Biochemist: This site mixes exposed hydrophobic side chains with arginines and lysines, so a binder must cover greasy patches while accommodating positive charge. The target is a DUF5334 family protein from Campylobacter concisus, possibly just one domain: MGKFVLFLMVAISCFAWGGYDLKTGECVEIGKGNLVRCGRDIEIYDCKDGKYKIVNVKSISKVGDSVEIEVYDYEKNKIRILEMESR

The starting minibinder is: SPDKLYDVKDLYEQMSNVLSPEEKEIMKKKISKAANPNGTITEKSLEEVAEKVAKENPKMAYMFLFELQ

Predicted starting complex, target first:
């Protein structure tokens, strides 16, 4: 991974809040207009599917330097755990 | 409780533990506009500020709202 690629990845994280599905390891993003708080519906981007999905925030926990967000996925009809990057 | 009051100066001190200096200045400006003249702000007003911030920066809005509480 060259320094140019690293620079681009840092710039991307400044605009979107990135993370992954803890079970599958697949990329997710939380974009502009979403306030992550328990009980709220938020829009996430599933990178592998290339689709935006609406999920409901059920709980939020800080785990080390990460944030674990438990969400209900209305499309898949199941709970997912998203590990979102912290500082 | 949406009517719970927070001391704005206490919030600014707590923000230094969570936000960068640049992020803190952004939040201070928004909070000062939403605060009462006596230096307090309601939890409802803080959530409204966070919603406006989330329009541009969901991570900063989350850090402000969740990690200060």
């Amino acid at each position: 991974m060259g320094k140019f690629v690293l620079f681009l990845m840092v710039a991307i994280s400044c605009f979107a809040w990135g993370g992954y599905d803890l079970k599958t390891g697949e990329c997710v993003e939380i974009g502009k207009g979403n306030l992550v708080r328990c009980g709220r519906d938020i829009e996430i981007y599933d990178c592998k599917d290339g689709k935006y999905k609406i999920v409901n925030v059920k709980s939020i926990s800080k785990v080390g330097d990460s944030v674990e967000i438990e969400v209900y996925d209305y499309e898949k009809n199941k709970i997912r755990i998203l590990e979102m990057e912290s500082r | 409780s949406p009517d719970k009051l927070y001391d704005v100066k206490d919030l600014y001190e707590q923000m230094s533990n969570v936000l960068s200096p640049e992020e803190k200045e952004i939040m201070k400006k928004k909070i000062s506009k939403a605060a009462n003249p006596n230096g307090t702000i309601t939890e409802k007003s803080l959530e409204e500020v966070a919603e406006k911030v989330a329009k541009e920066n969901p991570k900063m809005a989350y850090m402000f709202l969740f990690e200060l509480q």

Structural biologist: Its third helix offers glutamates to target Arg37 and Arg40, and its fourth covers target Trp17, Leu35 and Ile60. These structures and all binding effects are predictions, so experiments might show otherwise. Each step mutates the reference, the best binder so far.

Biochemist: What does Leu19Met/Ala50Asn do?

Structural biologist: Leu19, in a loop, has no steady partner, and Ala50 rests on target Leu35. The pair ranks worse, with no reliable bound structure. Polar asparagine may suit that leucine poorly, though its effect isn't isolated.

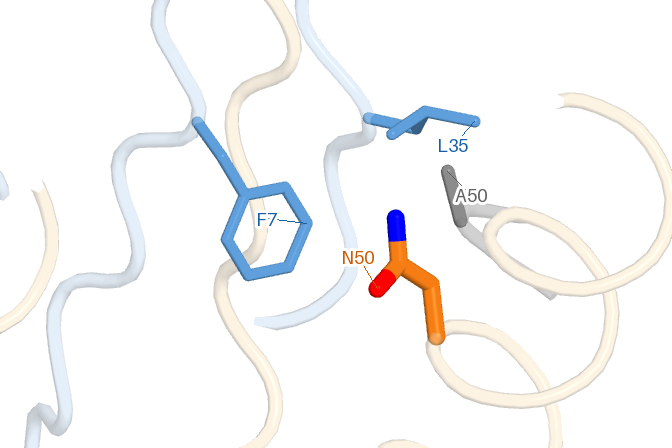
Ala50Asn near target Phe7 and Leu35, with the old side chain gray, the new orange and target residues blue. Only one of the repeated predictions is pictured each time, with dashes for its possible hydrogen bonds; only those that persist from model to model count as bonds in the text.

Biochemist: And Lys55Glu/Lys59Phe?

Structural biologist: Lys55 grazes target Lys32 and Gly33; Lys59 lies against target Trp17 and Ser86, hydrogen-bonding to the serine's backbone. Predicted binding is far stronger, and this becomes the reference. Phe59 meets target Trp17, Ser86 and Arg87, while Glu55 stays peripheral. Aromatic packing and reduced charge repulsion could both contribute.

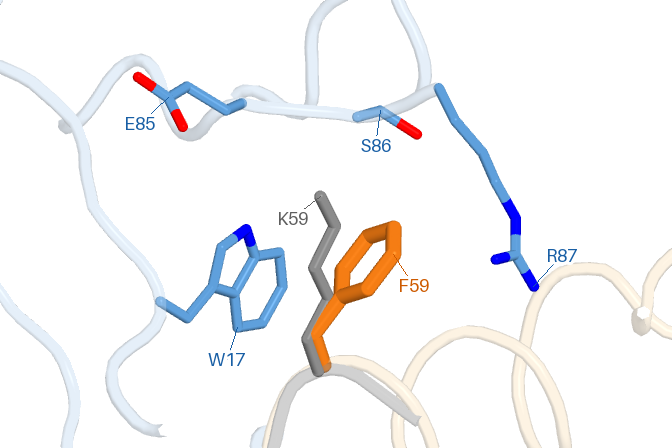
Lys59Phe beside target Trp17, Glu85, Ser86 and Arg87.

Biochemist: What about Met63Leu, in the fourth helix?

Structural biologist: Met63 leans on target Arg87. The mutation is expected to enhance affinity and is kept. Leucine only brushes that arginine, so contacts don't explain the gain.

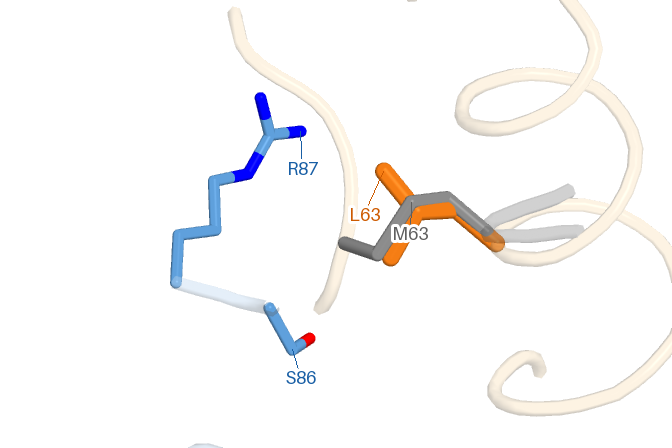
Met63Leu near target Ser86 and Arg87.

Biochemist: How does Pro58Leu/Phe59Trp/Ala61Leu fare?

Structural biologist: Pro58 sits against target Trp17, Ile30 and Gly31, Phe59 shares that tryptophan, and Ala61 skims target Leu35. The variant ranks far worse and cannot be placed confidently. Three larger side chains may overcrowd this end of the helix.

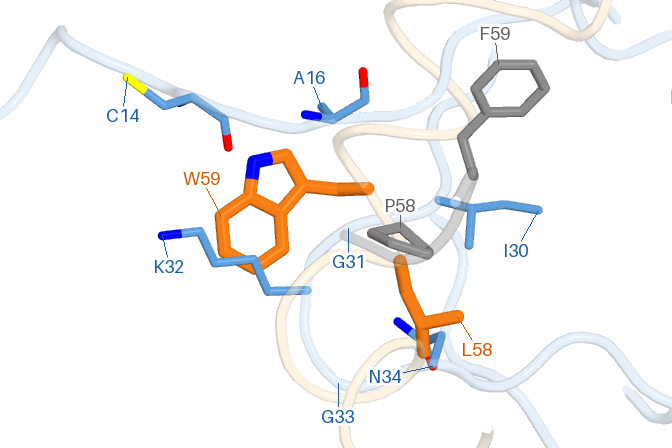
Phe59Trp and Pro58Leu overlaid on the earlier pose, near target Cys14, Ala16, Ile30 and Gly31.

Biochemist: And Phe66Leu?

Structural biologist: Phe66 covers target Ile60. This version is predicted to bind more weakly. Leucine merely grazes target Lys62, and binder Glu67 loses its salt bridge to that lysine. The smaller side chain probably cannot reach the hydrophobic patch.

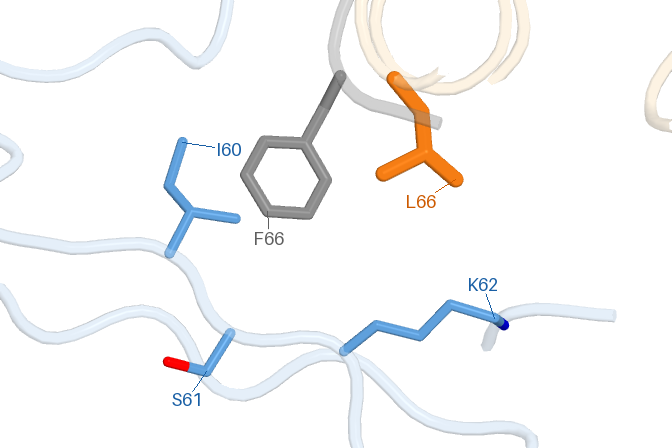
Phe66Leu beside target Ile60, Ser61 and Lys62.

Biochemist: What happens with Ala54Ile, in the third helix?

Structural biologist: Ala54 touches target Leu35 and shares a backbone hydrogen bond with target Gly33. Isoleucine is expected to reduce affinity sharply, and no dependable pose emerges. Backbones this close probably leave no room for branching.

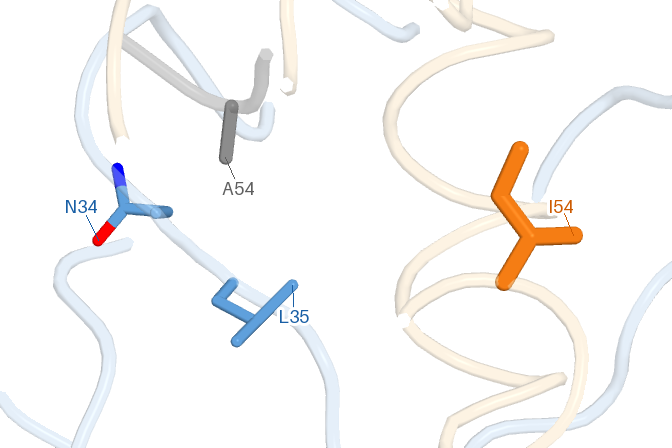
Ala54Ile overlaid on the earlier pose, beside target Asn34 and Leu35.

Biochemist: How about Phe59Trp/Leu65Arg?

Structural biologist: Phe59 contacts target Trp17, Ser86 and Arg87, and Leu65 meets target Leu35. Predicted binding is much weaker, with the arrangement uncertain. Tryptophan may be too large, or arginine unwelcome on a hydrophobic patch bordered by positive charge.

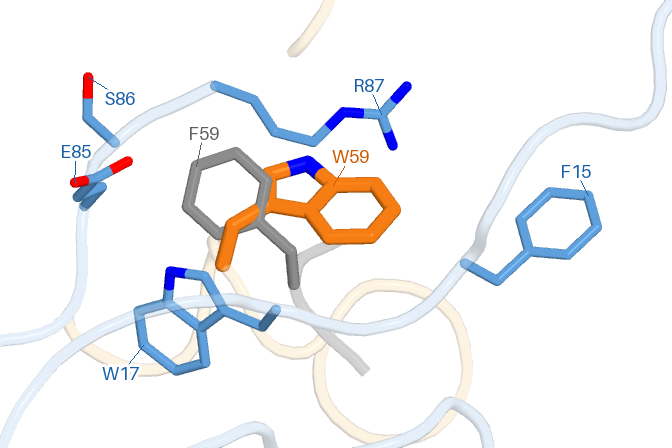
Phe59Trp among target Phe15, Trp17, Ser86 and Arg87.

Biochemist: And Glu47Phe/Glu55Gln?

Structural biologist: Glu47 forms salt bridges with target Arg37 and Arg40; Glu55 brushes target Lys32 and Gly33. The pair ranks about the same, so the reference stands. Phe47 lies along Arg37, Gln55 remains peripheral, and binder Ala50 gains contact with target Leu35. Packing may offset the lost salt bridges.

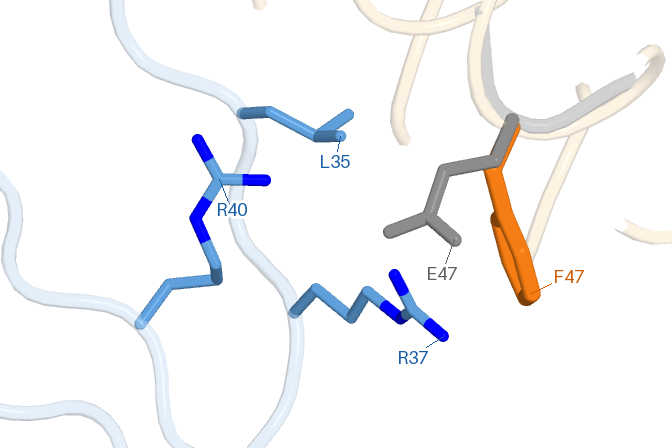
Glu47Phe near target Leu35, Arg37 and Arg40.

Biochemist: What does Glu55Trp/Phe59Asp give?

Structural biologist: Glu55 is at the rim by target Lys32, while Phe59 covers target Trp17. The variant is predicted to bind far worse and has no trustworthy pose. Aspartate probably sacrifices aromatic packing, although the added tryptophan could also interfere.

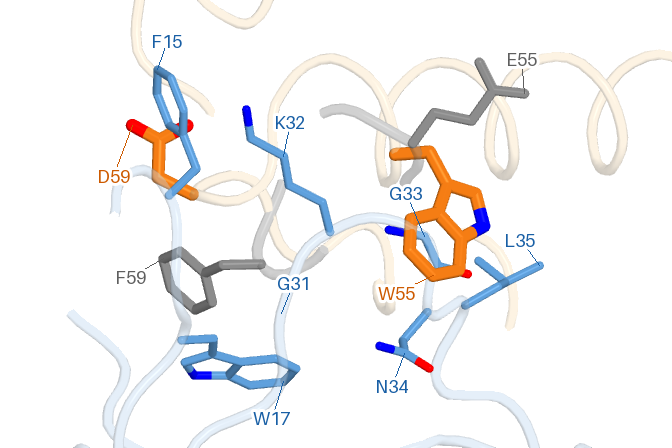
Phe59Asp and Glu55Trp overlaid on the earlier pose, near target Phe15, Trp17, Lys32 and Gly33.

Biochemist: And Glu51Asn/Ala61Gly?

Structural biologist: Glu51 lies against target Arg40 in a salt bridge, and Ala61 lightly touches target Leu35. This step ranks far worse, leaving the complex ill defined. Asparagine removes the charge, and glycine may loosen the helix.

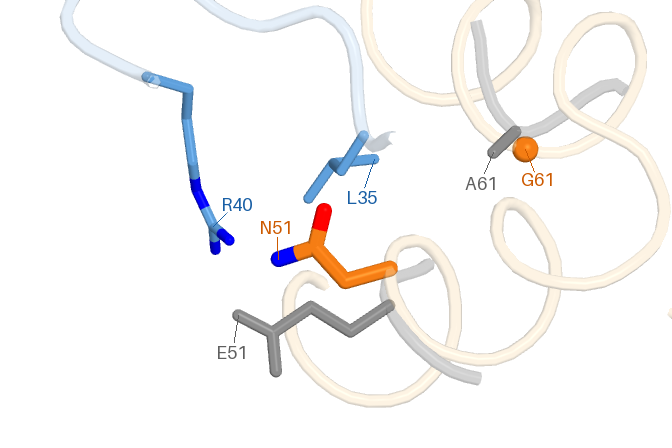
Glu51Asn and Ala61Gly overlaid on the earlier pose, near target Leu35 and Arg40.

Biochemist: What about Lys30Leu, in the second helix?

Structural biologist: Lys30 has no consistent target contact. Predicted binding is essentially unchanged, and the reference stays. Leucine finds no partner either, which probably explains this, though binder Pro58 picks up target Phe15.

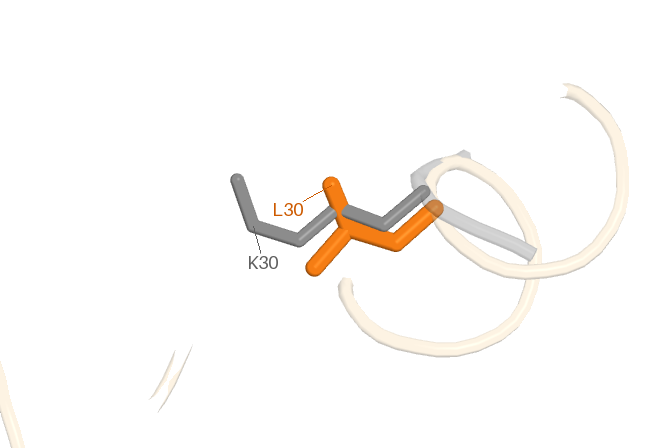
Lys30Leu, with no target residue close enough to draw.

Biochemist: How does Glu51Phe/Asn57Gly compare?

Structural biologist: Glu51 pairs with target Arg40, and Asn57, in a loop, grazes target Phe15. Together the mutations are expected to reduce affinity greatly. No convincing pose appears; the lost charge pair or a floppier loop could be responsible.

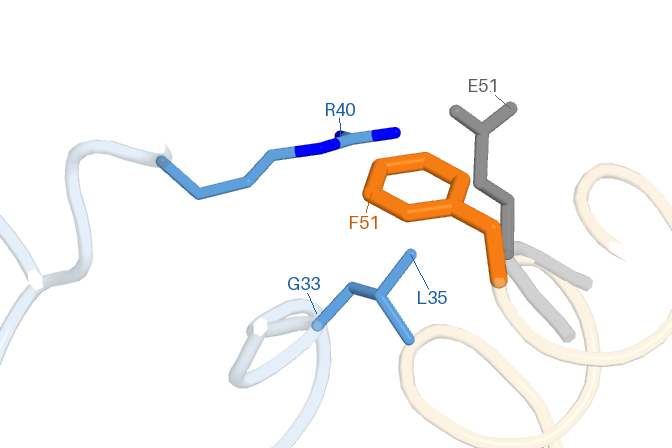
Glu51Phe overlaid on the earlier pose, near target Gly33, Leu35 and Arg40.

Biochemist: And Leu65Ala?

Structural biologist: Leu65 rests against target Leu35. Alanine ranks worse. It only skims target Leu35 and Arg37, and although binder Ala50 now meets that leucine, the patch seems to need a longer hydrophobic side chain here.

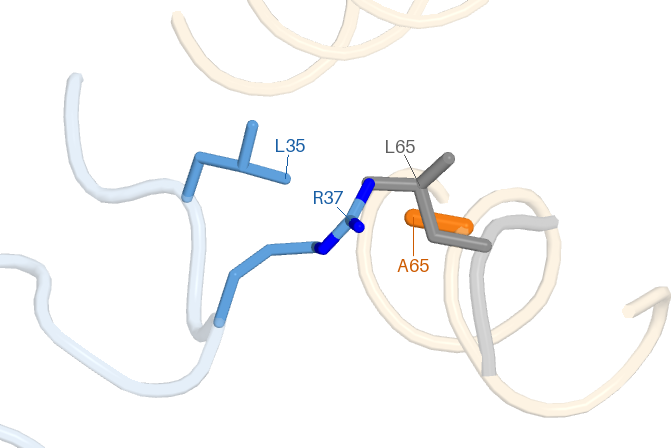
Leu65Ala beside target Leu35 and Arg37.

Biochemist: What follows from Glu23Arg/Glu55Ile?

Structural biologist: Glu23, in the second helix, forms a salt bridge with target Arg87; Glu55 skirts target Lys32 and Gly33. The variant is predicted to bind much more weakly, without a reliable placement. Charge reversal plausibly repels Arg87, but isoleucine may contribute.

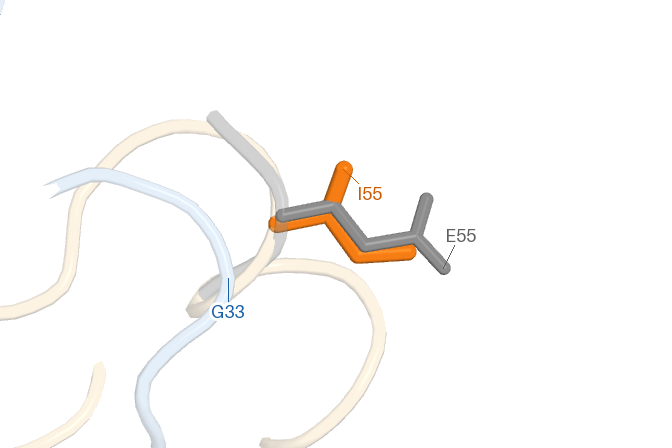
Glu55Ile near target Gly33.

Biochemist: And Leu19Asp/Ser20Trp/Phe59Gln?

Structural biologist: Loop residues Leu19 and Ser20 brush target Arg87, while Phe59 spans target Trp17, Ser86 and Arg87. This ranks far worse. Trp20 settles against Arg87, and Gln59 keeps Trp17 and hydrogen-bonds to target Glu85's backbone. Those contacts apparently cannot offset losing the phenyl ring and the hydrogen bond between binder Val18's backbone and Arg87.

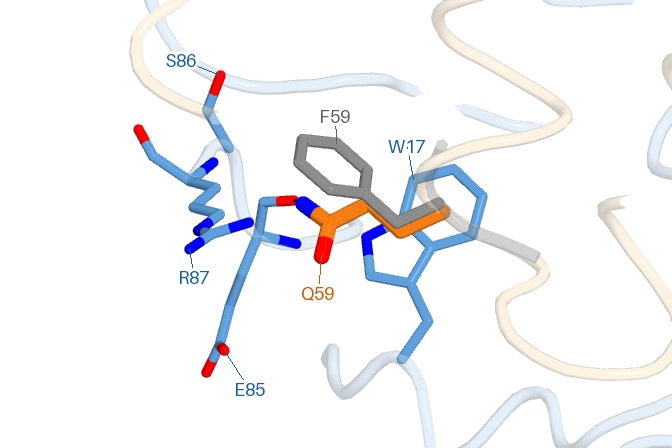
Phe59Gln beside target Trp17, Glu85, Ser86 and Arg87.

Biochemist: What does Glu23Asp do?

Structural biologist: Glu23 pairs with target Arg87. With aspartate, predicted binding is far weaker. The salt bridge disappears, as does binder Val18's hydrogen bond to that arginine. The charge is unchanged, so the reach of one extra methylene probably matters.

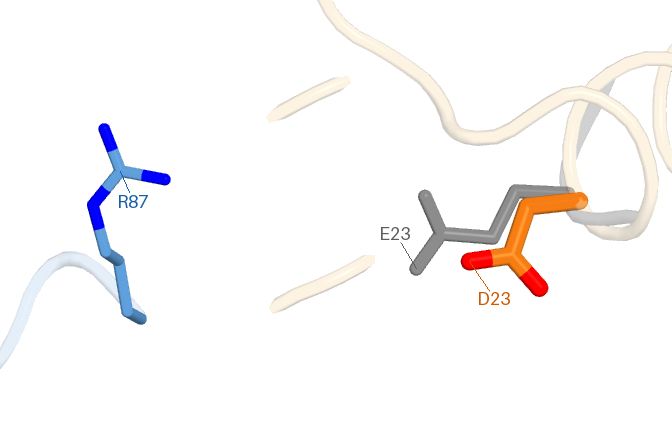
Glu23Asp near target Arg87.

Biochemist: And Glu47Asp/Leu63Lys?

Structural biologist: Glu47 bridges target Arg37 and Arg40, and Leu63 grazes target Arg87. The variant is predicted to bind much worse. Asp47 retains only Arg37, Lys63 has no steady partner, and binder Val18 and Glu23 both lose their bonds to Arg87. Shorter reach and a positive charge near that arginine may both hurt.

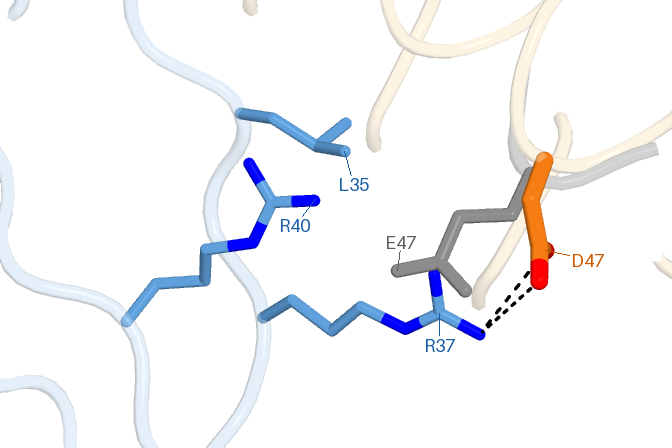
Glu47Asp near target Leu35, Arg37 and Arg40.

Biochemist: What about Lys30Leu/Lys33Met/Lys52Gln?

Structural biologist: None of these lysines, in the second and third helices, touches the target steadily. The variant is predicted to bind more tightly and becomes the reference. Leu30 meets target Leu8 and Met9, Met33 covers target Val5, and Gln52 brushes Val5 and Met9. Binder Ile26 and Lys29 also engage this N-terminal helix. A broader hydrophobic face probably recruits it; Lys30Leu alone makes little difference, and no single mutation can be credited.

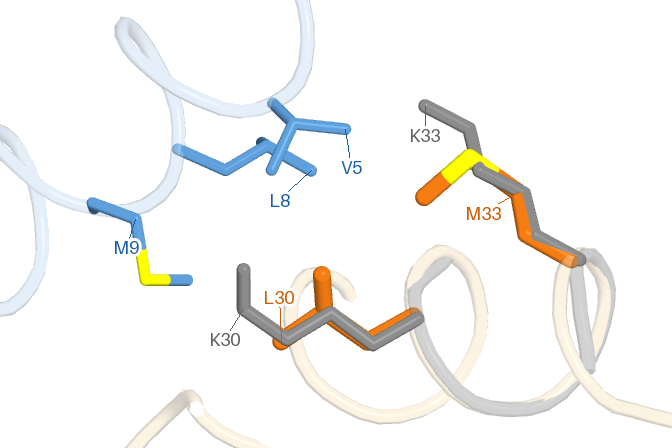
Lys30Leu and Lys33Met near target Val5, Leu8 and Met9, with the old binder overlaid on the new pose.

Biochemist: Which design is best overall?

Structural biologist: The one carrying Lys30Leu/Lys33Met/Lys52Gln/Lys55Glu/Lys59Phe/Met63Leu, which ranks far better than the start and has a confidently predicted interface: SPDKLYDVKDLYEQMSNVLSPEEKEIMKKLISMAANPNGTITEKSLEEVAEQVAEENPFMAYLFLFELQ

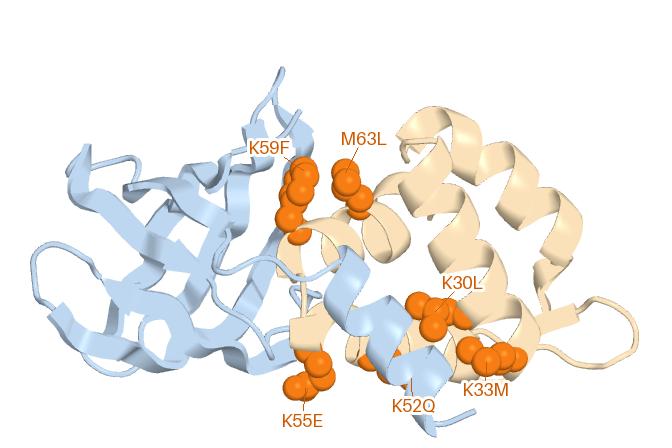
The final complex, target pale blue and binder pale orange, with side chains that differ from the start as orange spheres.

Biochemist: So what does this target want from a binder?

Structural biologist: The predictions favor a hydrophobic center: binder Pro58, Phe59 and Tyr62 around target Trp17, Leu65 on target Leu35, and Phe66 on target Ile60, with leucine preferred to methionine at binder position 63. They also favor a second greasy face, binder Ile26, Leu30 and Met33, against the target's N-terminal helix.

Around these, they favor glutamates that reach the target's arginines, most clearly Glu23 for Arg87 and probably Glu51 for Arg40. Binder position 47 appears to tolerate phenylalanine too, while position 54 seems to need something as small as alanine. They argue against shortening binder residues 23, 65 or 66. Less certainly, since those mutations come in combinations, they disfavor tryptophan, aspartate or glutamine at 59, positive charge at 23, 63 or 65, and glycine at 57 or 61.